Researcher: The surface this nanobody covers is a group of helices and an adjoining loop on a TetR family transcriptional regulator from Pseudonocardiaceae.

The target sequence is: MQIKREFADGLGLTPTEAARRAQIIDATIEVIAEFGYARTSFARIIARAGLSSTRMISYHFTDKTELITATLLALIDDHDRFVTERSPMDHDRAAMLRSVLTAEIDYLASEPKAASALTEIAGNARDSDGSPLFEVVVYDLRVGRLARQLTQGQREGVFGAFDAEIMARAIRATVEDIAQRLSGDPGLDLRHHAAEITALFARATSPG

The starting nanobody is: EVQLVESGGGLVQAGGSLRLSCVASGITYSMPYMAWYRQPPGNERDWVATIKGDKTEYADSVKGRFTVSRDNAKNTLYLQMNSLEPEDTATYYCWDGFNYIWGQGTLVTVSS

Here is the predicted structure of the unmutated complex.
């Protein structure tokens, strides 16, 4: 994954600062994807980035929480751009839902380290009291956005009657199961899964 | 939490122009997929224009008269409306295609 200049410009960074932060974030993604969230350390990150000292990380990020927050925001931005590139310009809500499902599965194949890191942070990041660190953002990313899309389609008569949040959770759970199975079986037929899941939820959301 | 707030609506005579703004708050990254919709009185919400990355697309009824644009530094989406006609009278809504949320709307009334 490559951090975009527009994202860094929004933070008010010089080009040199932006480049170093992007290097550290990219290494962080790789370390999280390889070792998991809990075993991610500044020492592992500097080794992956080819940097000489953990001070090079702490110059840009006060602590692990700040680095993980910046990493999560970069991952979300990258995922959103990936989905946008594949989104239809027309406004058929059924077509938009199929596009999102297909793009989610394609993302797993195209950006496996980024997808793994996002899942690790979402599931395992905790503050010092053990509470989930990004609970609101994670909920919205996994469930909230999709529930709103389904609700809008229901209002338009494109989708049938169902609990939109429960449907969104069912869809998300299915995608996450595919992601977990892919990690244990790189030969999993993702094209087949995308076709089957898209057909399943097209039928489940149909008005009737 | 992302919030969208439209402004710039009002009363204008046929043939006139207005520029609508939609300011996004609560998100610190770009707005790569945005759209304008409108809801004429007593009717359903109709698509008007989309901006996705560097690409734009328009409904046939507004093509050549309306222009959508974005200023990422200000987190603002614009709709420039020229050669307005009474049939353009509607509440105009900003829509965020990532978060799937709507603004509150701004009313445009075009008088003959």
């Amino acid at each position: 994954m490559q951090i975009k200049r527009e994202f860094a410009d929004g933070l008010g960074l010089t080009p040199t600062e932006a480049a170093r932060r992007a290097q550290i974030i990219d290494a962080t993604i790789e370390v999280i994807a390889e070792f998991g969230y809990a075993r991610t350390s500044f020492a592992r990150i500097i080794a992956r980035a080819g940097l000489s000292s953990t001070r090079m990380i702490s110059y840009h990020f006060t602590d692990k929480t700040e680095l993980i927050t910046a990493t999560l925001l970069a991952l979300i931005d990258d995922h959103d751009r990936f989905v946008t590139e594949r989104s239809p310009m027309d406004h058929d809500r059924a077509a938009m839902l199929r596009s999102v499902l297909t793009a989610e599965i394609d993302y797993l194949a195209s950006e496996p380290k980024a997808a793994s890191a996002l899942t690790e942070i979402a599931g395992n990041a905790r503050d010092s009291d053990g509470s989930p660190l990004f609970e609101v953002v994670v909920y919205d990313l996994r469930v909230g956005r999709l529930a709103r899309q389904l609700t809008q389609g229901q209002r338009e008569g494109v989708f049938g009657a169902f609990d939109a949040e429960i449907m969104a959770r069912a869809i998300r759970a299915t995608v996450e199961d595919i992601a977990q199975r892919l990690s244990g079986d790189p030969g999993l037929d993702l094209r087949h899964h995308a076709a089957e899941i898209t057909a399943l939820f097209a039928r489940a959301t149909s008005p009737g | 939490e992302v919030q969208l707030v439209e402004s710039g609506g009002g009363l204008v005579q046929a043939g006139g122009s207005l520029r609508l703004s939609c300011v996004a708050s609560g998100i610190t990254y770009s707005m790569p997929y945005m759209a304008w919709y409108r809801q004429p009185p007593g009717n359903e919400r109709d698509w008007v224009a989309t901006i996705k990355g560097d690409k734009t697309e328009y409904a046939d009824s507004v093509k050549g008269r309306f222009t959508v644009s974005r200023d990422n530094a200000k987190n603002t989406l614009y709709l420039q409306m020229n050669s307005l006609e009474p049939e353009d009278t509607a509440t105009y809504y900003c829509w965020d295609g990532f978060n799937y949320i709507w603004g509150q709307g701004t009313l445009v009334t075009v008088s003959s």

How do they meet?

Modeller: All structures and binding changes here are computed predictions, not laboratory measurements. Numbering runs sequentially along each chain, without an antibody scheme. The target's loop, S87 to H91, meets the binder's CDR1, CDR2 and framework, while CDR3 lies against the target's helical residues D80, M96, R145, R148 and Q149.

Researcher: What does P32Y do in the binder's CDR1?

Modeller: The proline only grazes the target's T84. The variant is predicted to bind worse, and the starting design remains the working design. No reliable placement emerges, so the contacts offer no explanation, though proline may help hold CDR1 in shape.

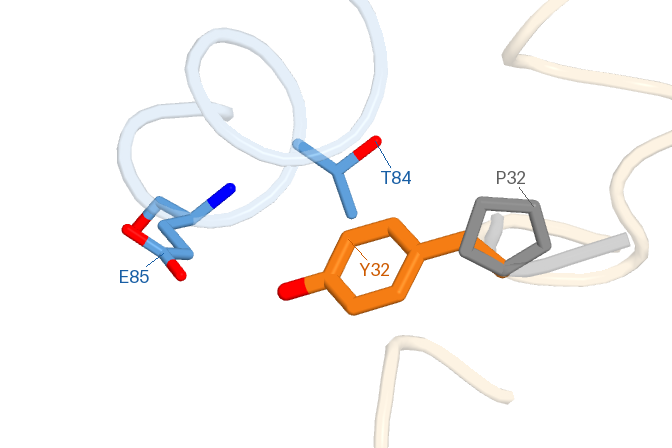
P32Y laid onto the earlier pose near target T84 and E85, with the old side chain gray, the new one orange and target residues blue. Throughout, dashed lines are the polar contacts of just the one model drawn; the text goes by what most predictions agree on, which may be fewer bonds.

Researcher: And T50L, in CDR2?

Modeller: T50 rests against M89 in the target's loop. With leucine, predicted affinity decreases, so threonine stays. The binding geometry becomes uncertain. Leucine might seem a natural partner for methionine, but it is larger and lacks a hydroxyl, and either difference could matter.

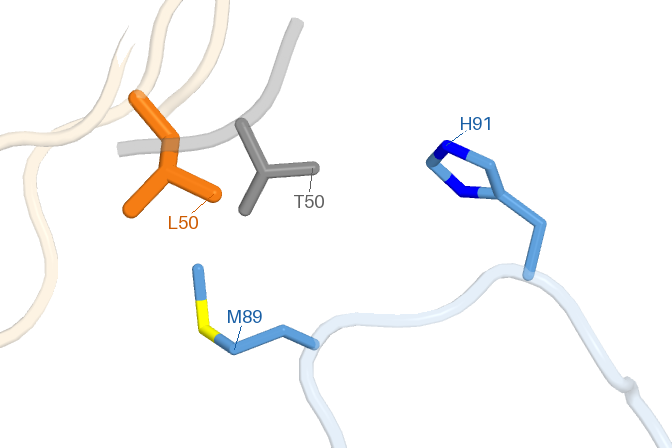
T50L beside target M89 and H91.

Researcher: What about F98L+Y100A, both in CDR3?

Modeller: F98 lies against the target's D80, while Y100 contacts R145 and hydrogen-bonds to Q149. Predicted affinity increases greatly, and this variant becomes the working design.

L98 still meets D80. A100 nestles against R148 and Q149, with a backbone hydrogen bond to R148, and the backbone of the binder's G97 now bonds to Q149. Shedding aromatic bulk may let CDR3 settle against the helix and use its main chain, but neither substitution can be credited separately.

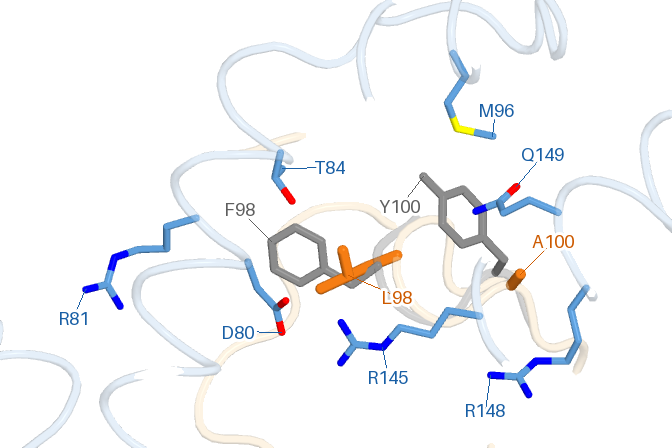
F98L+Y100A among target D80, R145, R148 and Q149.

Researcher: How does Y29G fare, in CDR1?

Modeller: Y29 touches the target's F7 in the starting design but has no steady partner in the working design. Glycine is predicted to be advantageous and is carried forward. It merely brushes D77, so the benefit is probably indirect, perhaps from a more adaptable loop. Elsewhere, the binder's Y33 regains contact with T84, and its Y37 trades a hydrogen bond to R93 for one to H91.

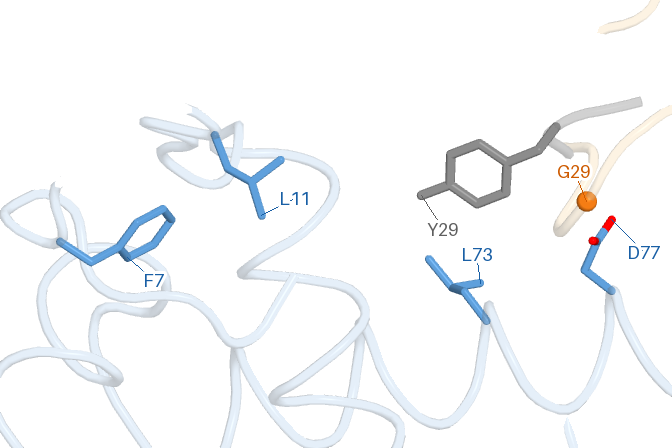
Y29G near target F7, L73 and D77.

Researcher: What happens with W95Q, at the base of CDR3?

Modeller: In the working design, W95 leans on the target's M96 and hydrogen-bonds to Q152. The substitution is predicted to be damaging, and tryptophan stays. Glutamine keeps neither interaction and only skims R93, while the binder's A100 loses its backbone bond to Q152. A flexible polar side chain probably cannot replace the broad ring against methionine.

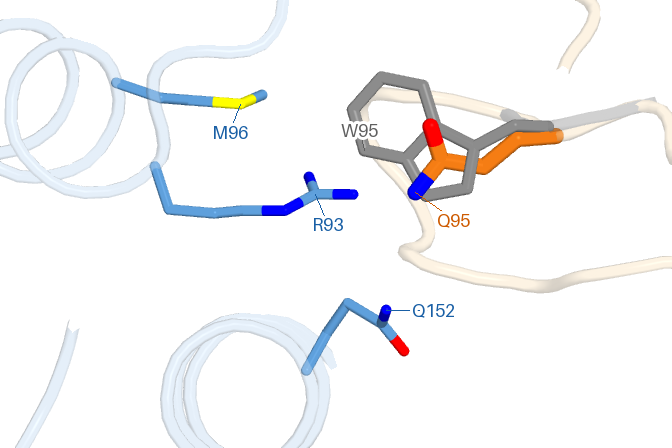
W95Q with target R93, M96 and Q152.

Researcher: And L98P, further along that loop?

Modeller: L98 sits against the target's D80 and V83. Predicted affinity decreases with proline, so leucine is retained. P98 still touches D80 and adds a backbone hydrogen bond to R145, but the V83 contact goes, as does the bond from the binder's W95 to Q152. Proline's short reach and constrained backbone may shift CDR3 enough to outweigh the new bond.

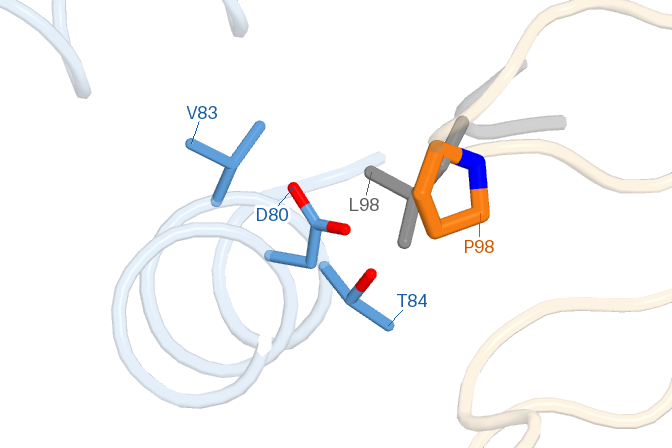
L98P against target D80, V83 and T84.

Researcher: What does W95F give?

Modeller: It replaces the same tryptophan that meets the target's M96 and Q152. This variant is predicted to bind worse than the working design and is set aside. Phenylalanine lies against R93 instead, and the binder's T50 loses a hydrogen bond to the M89 backbone. Together with the glutamine result, this suggests that the site favors tryptophan's combination of a large ring and a hydrogen-bond donor.

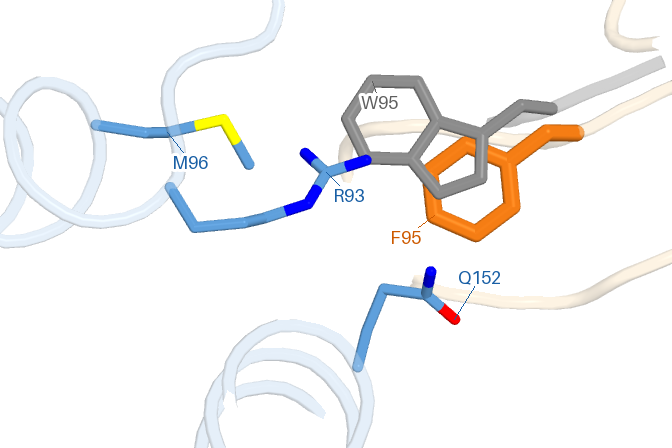
W95F with target R93, M96 and Q152.

Researcher: What about K52R, in CDR2?

Modeller: K52 runs along the target's T84, S87 and M89, hydrogen-bonding to the backbone of T84 and S87. Arginine is predicted to bind better and joins the working design.

R52 touches those same residues plus E85, and its backbone partners are now E85 and S87. Its broad, positively charged guanidinium group probably suits the carbonyl oxygens exposed where the helix ends. The gain comes even though the binder's D54 now approaches the similarly charged E6 of the target.

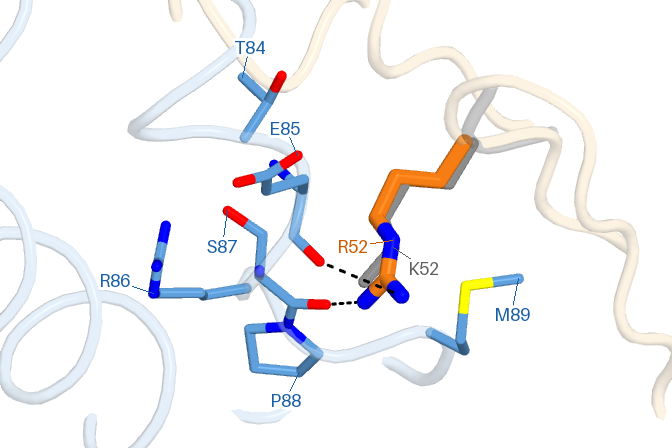
K52R beside target T84, E85, S87 and M89.

Researcher: How does R52E+I101L compare?

Modeller: R52 holds the target's helix end as just described, and I101, in CDR3, rests on R148. Predicted affinity decreases sharply, leaving the working design unchanged. The variant finds no dependable position on the target. Glutamate cannot donate hydrogen bonds to those carbonyls and would bring negative charge near E85, which makes it a plausible cause, but the effect of I101L is not separated.

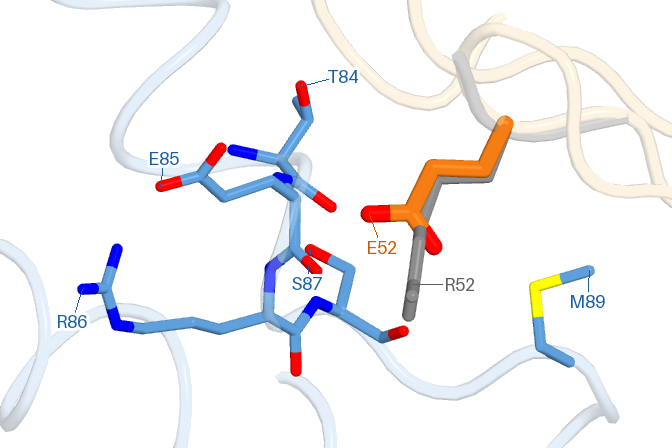
The R52E substitution laid onto the earlier pose, near target T84, E85, S87 and M89.

Researcher: And E57I, also in CDR2?

Modeller: E57 lies alongside the target's M89. Isoleucine is predicted to be severely damaging, so glutamate stays. With no trustworthy arrangement of the complex, the contacts do not reveal why. A neighboring methionine evidently does not guarantee that a hydrophobic replacement will suit.

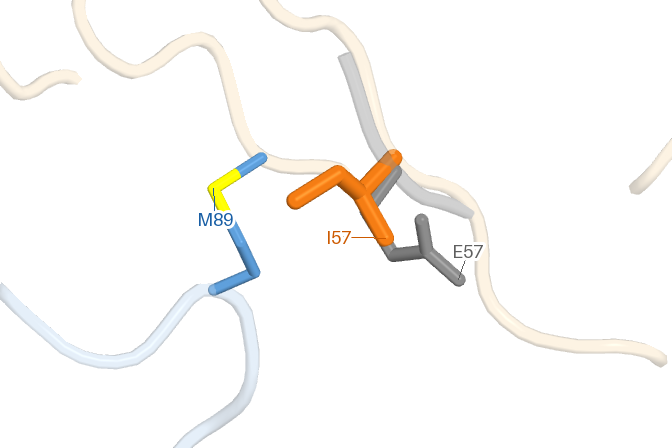
E57I laid onto the earlier pose beside target M89.

Researcher: What does N99G do in CDR3?

Modeller: N99 hydrogen-bonds to the target's R145 and, through its backbone, to R148. The glycine variant is predicted to bind worse and is not kept. The backbone bond survives, but the R145 bond disappears. The binder's R52 also loses E85, and its W95 loses the bond to Q152. Asparagine probably both accepts a bond from arginine and steadies the loop.

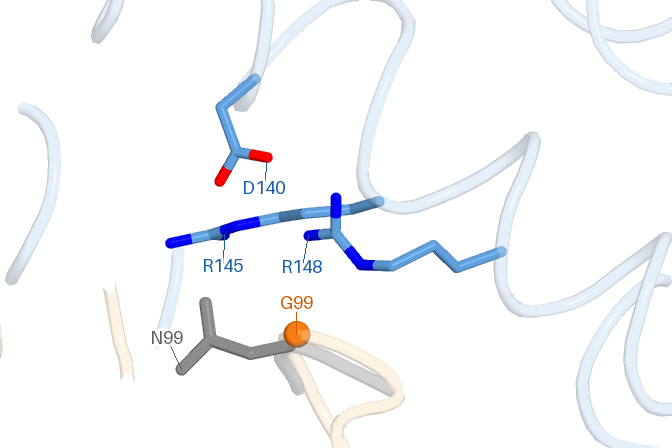
N99G near target D140, R145 and R148.

Researcher: What about R52Y+K55R?

Modeller: R52 spans the target's T84, E85, S87 and M89, whereas K55, also in CDR2, has only a glancing contact with M89. Predicted affinity decreases greatly, and the working design stands.

The nanobody adopts a different pose. Y52 meets I76 and D77 and hydrogen-bonds to D80, while R55 bonds to T84 but sits near the positively charged R81. Losing arginine's hold on the helix end may permit the move, although the substitutions cannot be judged individually.

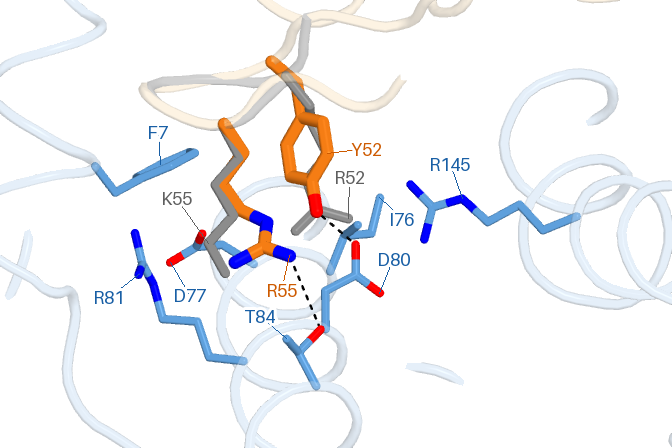
R52Y+K55R with the old binder laid onto the new pose, near target I76, D77, D80, R81 and T84.

Researcher: How does T50W fare?

Modeller: In the working design, T50 touches the target's M89 and hydrogen-bonds to its backbone. Tryptophan is predicted to bind far worse and is dropped. Its placement on the target is unresolved, but as with leucine, a larger side chain without threonine's hydroxyl may fit poorly so close to the loop.

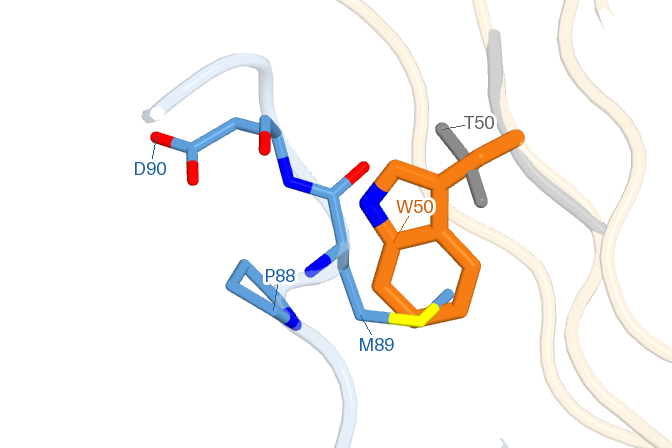
T50W laid onto the earlier pose against target P88, M89 and D90.

Researcher: And S30E+T50Y?

Modeller: S30, in CDR1, lightly touches the target's E6 and D77, and T50 has its hold on M89. The pair is predicted to be very damaging, so neither is adopted. No convincing pose results. Glutamate could be repelled by those acidic neighbors, and tyrosine could crowd the loop despite having a hydroxyl. Crowding would fit the other results at position 50, but either substitution could contribute.

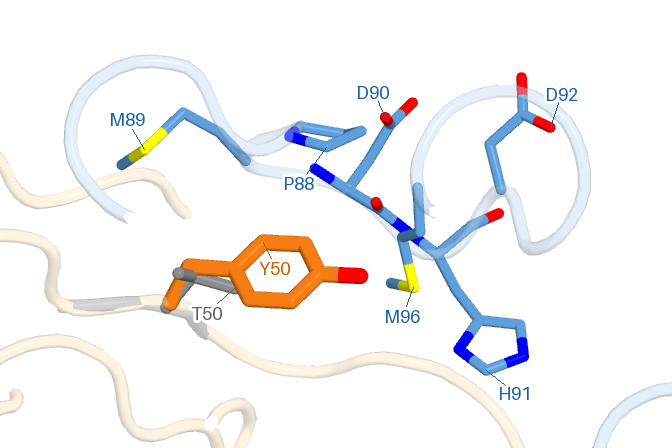
The T50Y substitution laid onto the earlier pose, near target P88, M89, D90 and H91.

Researcher: What happens with Y33K, in CDR1?

Modeller: Y33 covers the target's T84, S87 and P88 and hydrogen-bonds to the P88 backbone. Lysine is predicted to be tolerated, with affinity about unchanged, and the working design keeps tyrosine. K33 preserves the P88 bond and adds one to S87, while giving up the ring's contact with T84. A long side chain ending in a donor may be enough here.

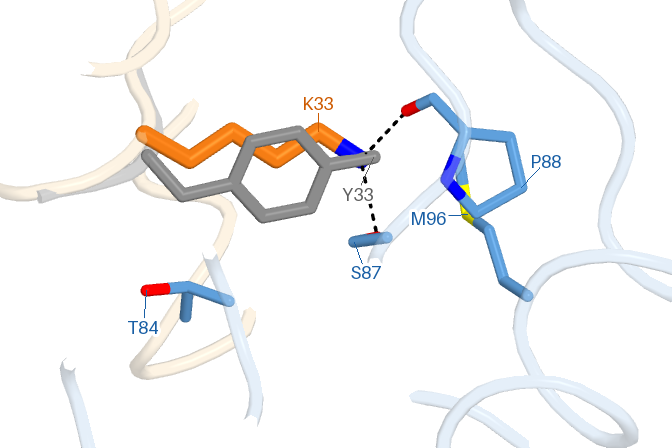
Y33K beside target T84, S87 and P88.

Researcher: Which design comes out best overall?

Modeller: The one carrying Y29G+K52R+F98L+Y100A, which is predicted to bind far better than the start, with a confidently modelled interface.

Its sequence is: EVQLVESGGGLVQAGGSLRLSCVASGITGSMPYMAWYRQPPGNERDWVATIRGDKTEYADSVKGRFTVSRDNAKNTLYLQMNSLEPEDTATYYCWDGLNAIWGQGTLVTVSS

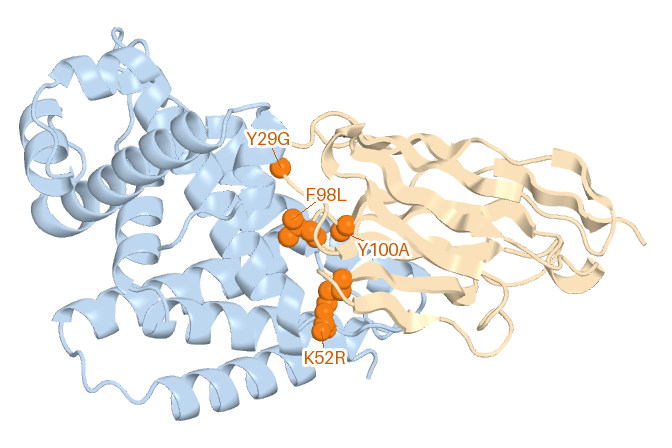
The whole final complex, with the target pale blue, the binder pale orange and side chains that differ from the start as orange spheres.

Researcher: So what does this target want from a binder?

Modeller: Along the target's stretch from T84 to M89, the predictions favor hydrogen-bond donors that reach its backbone: arginine at binder position 52, a small threonine at 50, and tyrosine or lysine at 33. They also favor keeping E57 beside M89 and P32 beside T84. The binder's framework residues Y37 and W47 cover the target's H91, though their importance is untested.

Against the helices, they favor the binder's W95 for M96 and Q152, N99 for R145, and the compact pairing of L98 and A100, which leaves the CDR3 backbone bonding to R148 and Q152. Position 29 is predicted to do better as glycine than as tyrosine.

They argue against bulk at 50, smaller replacements at 95, proline at 98 and glycine at 99. Glutamate or tyrosine at 52 also looks unfavorable, although each appears only alongside another substitution.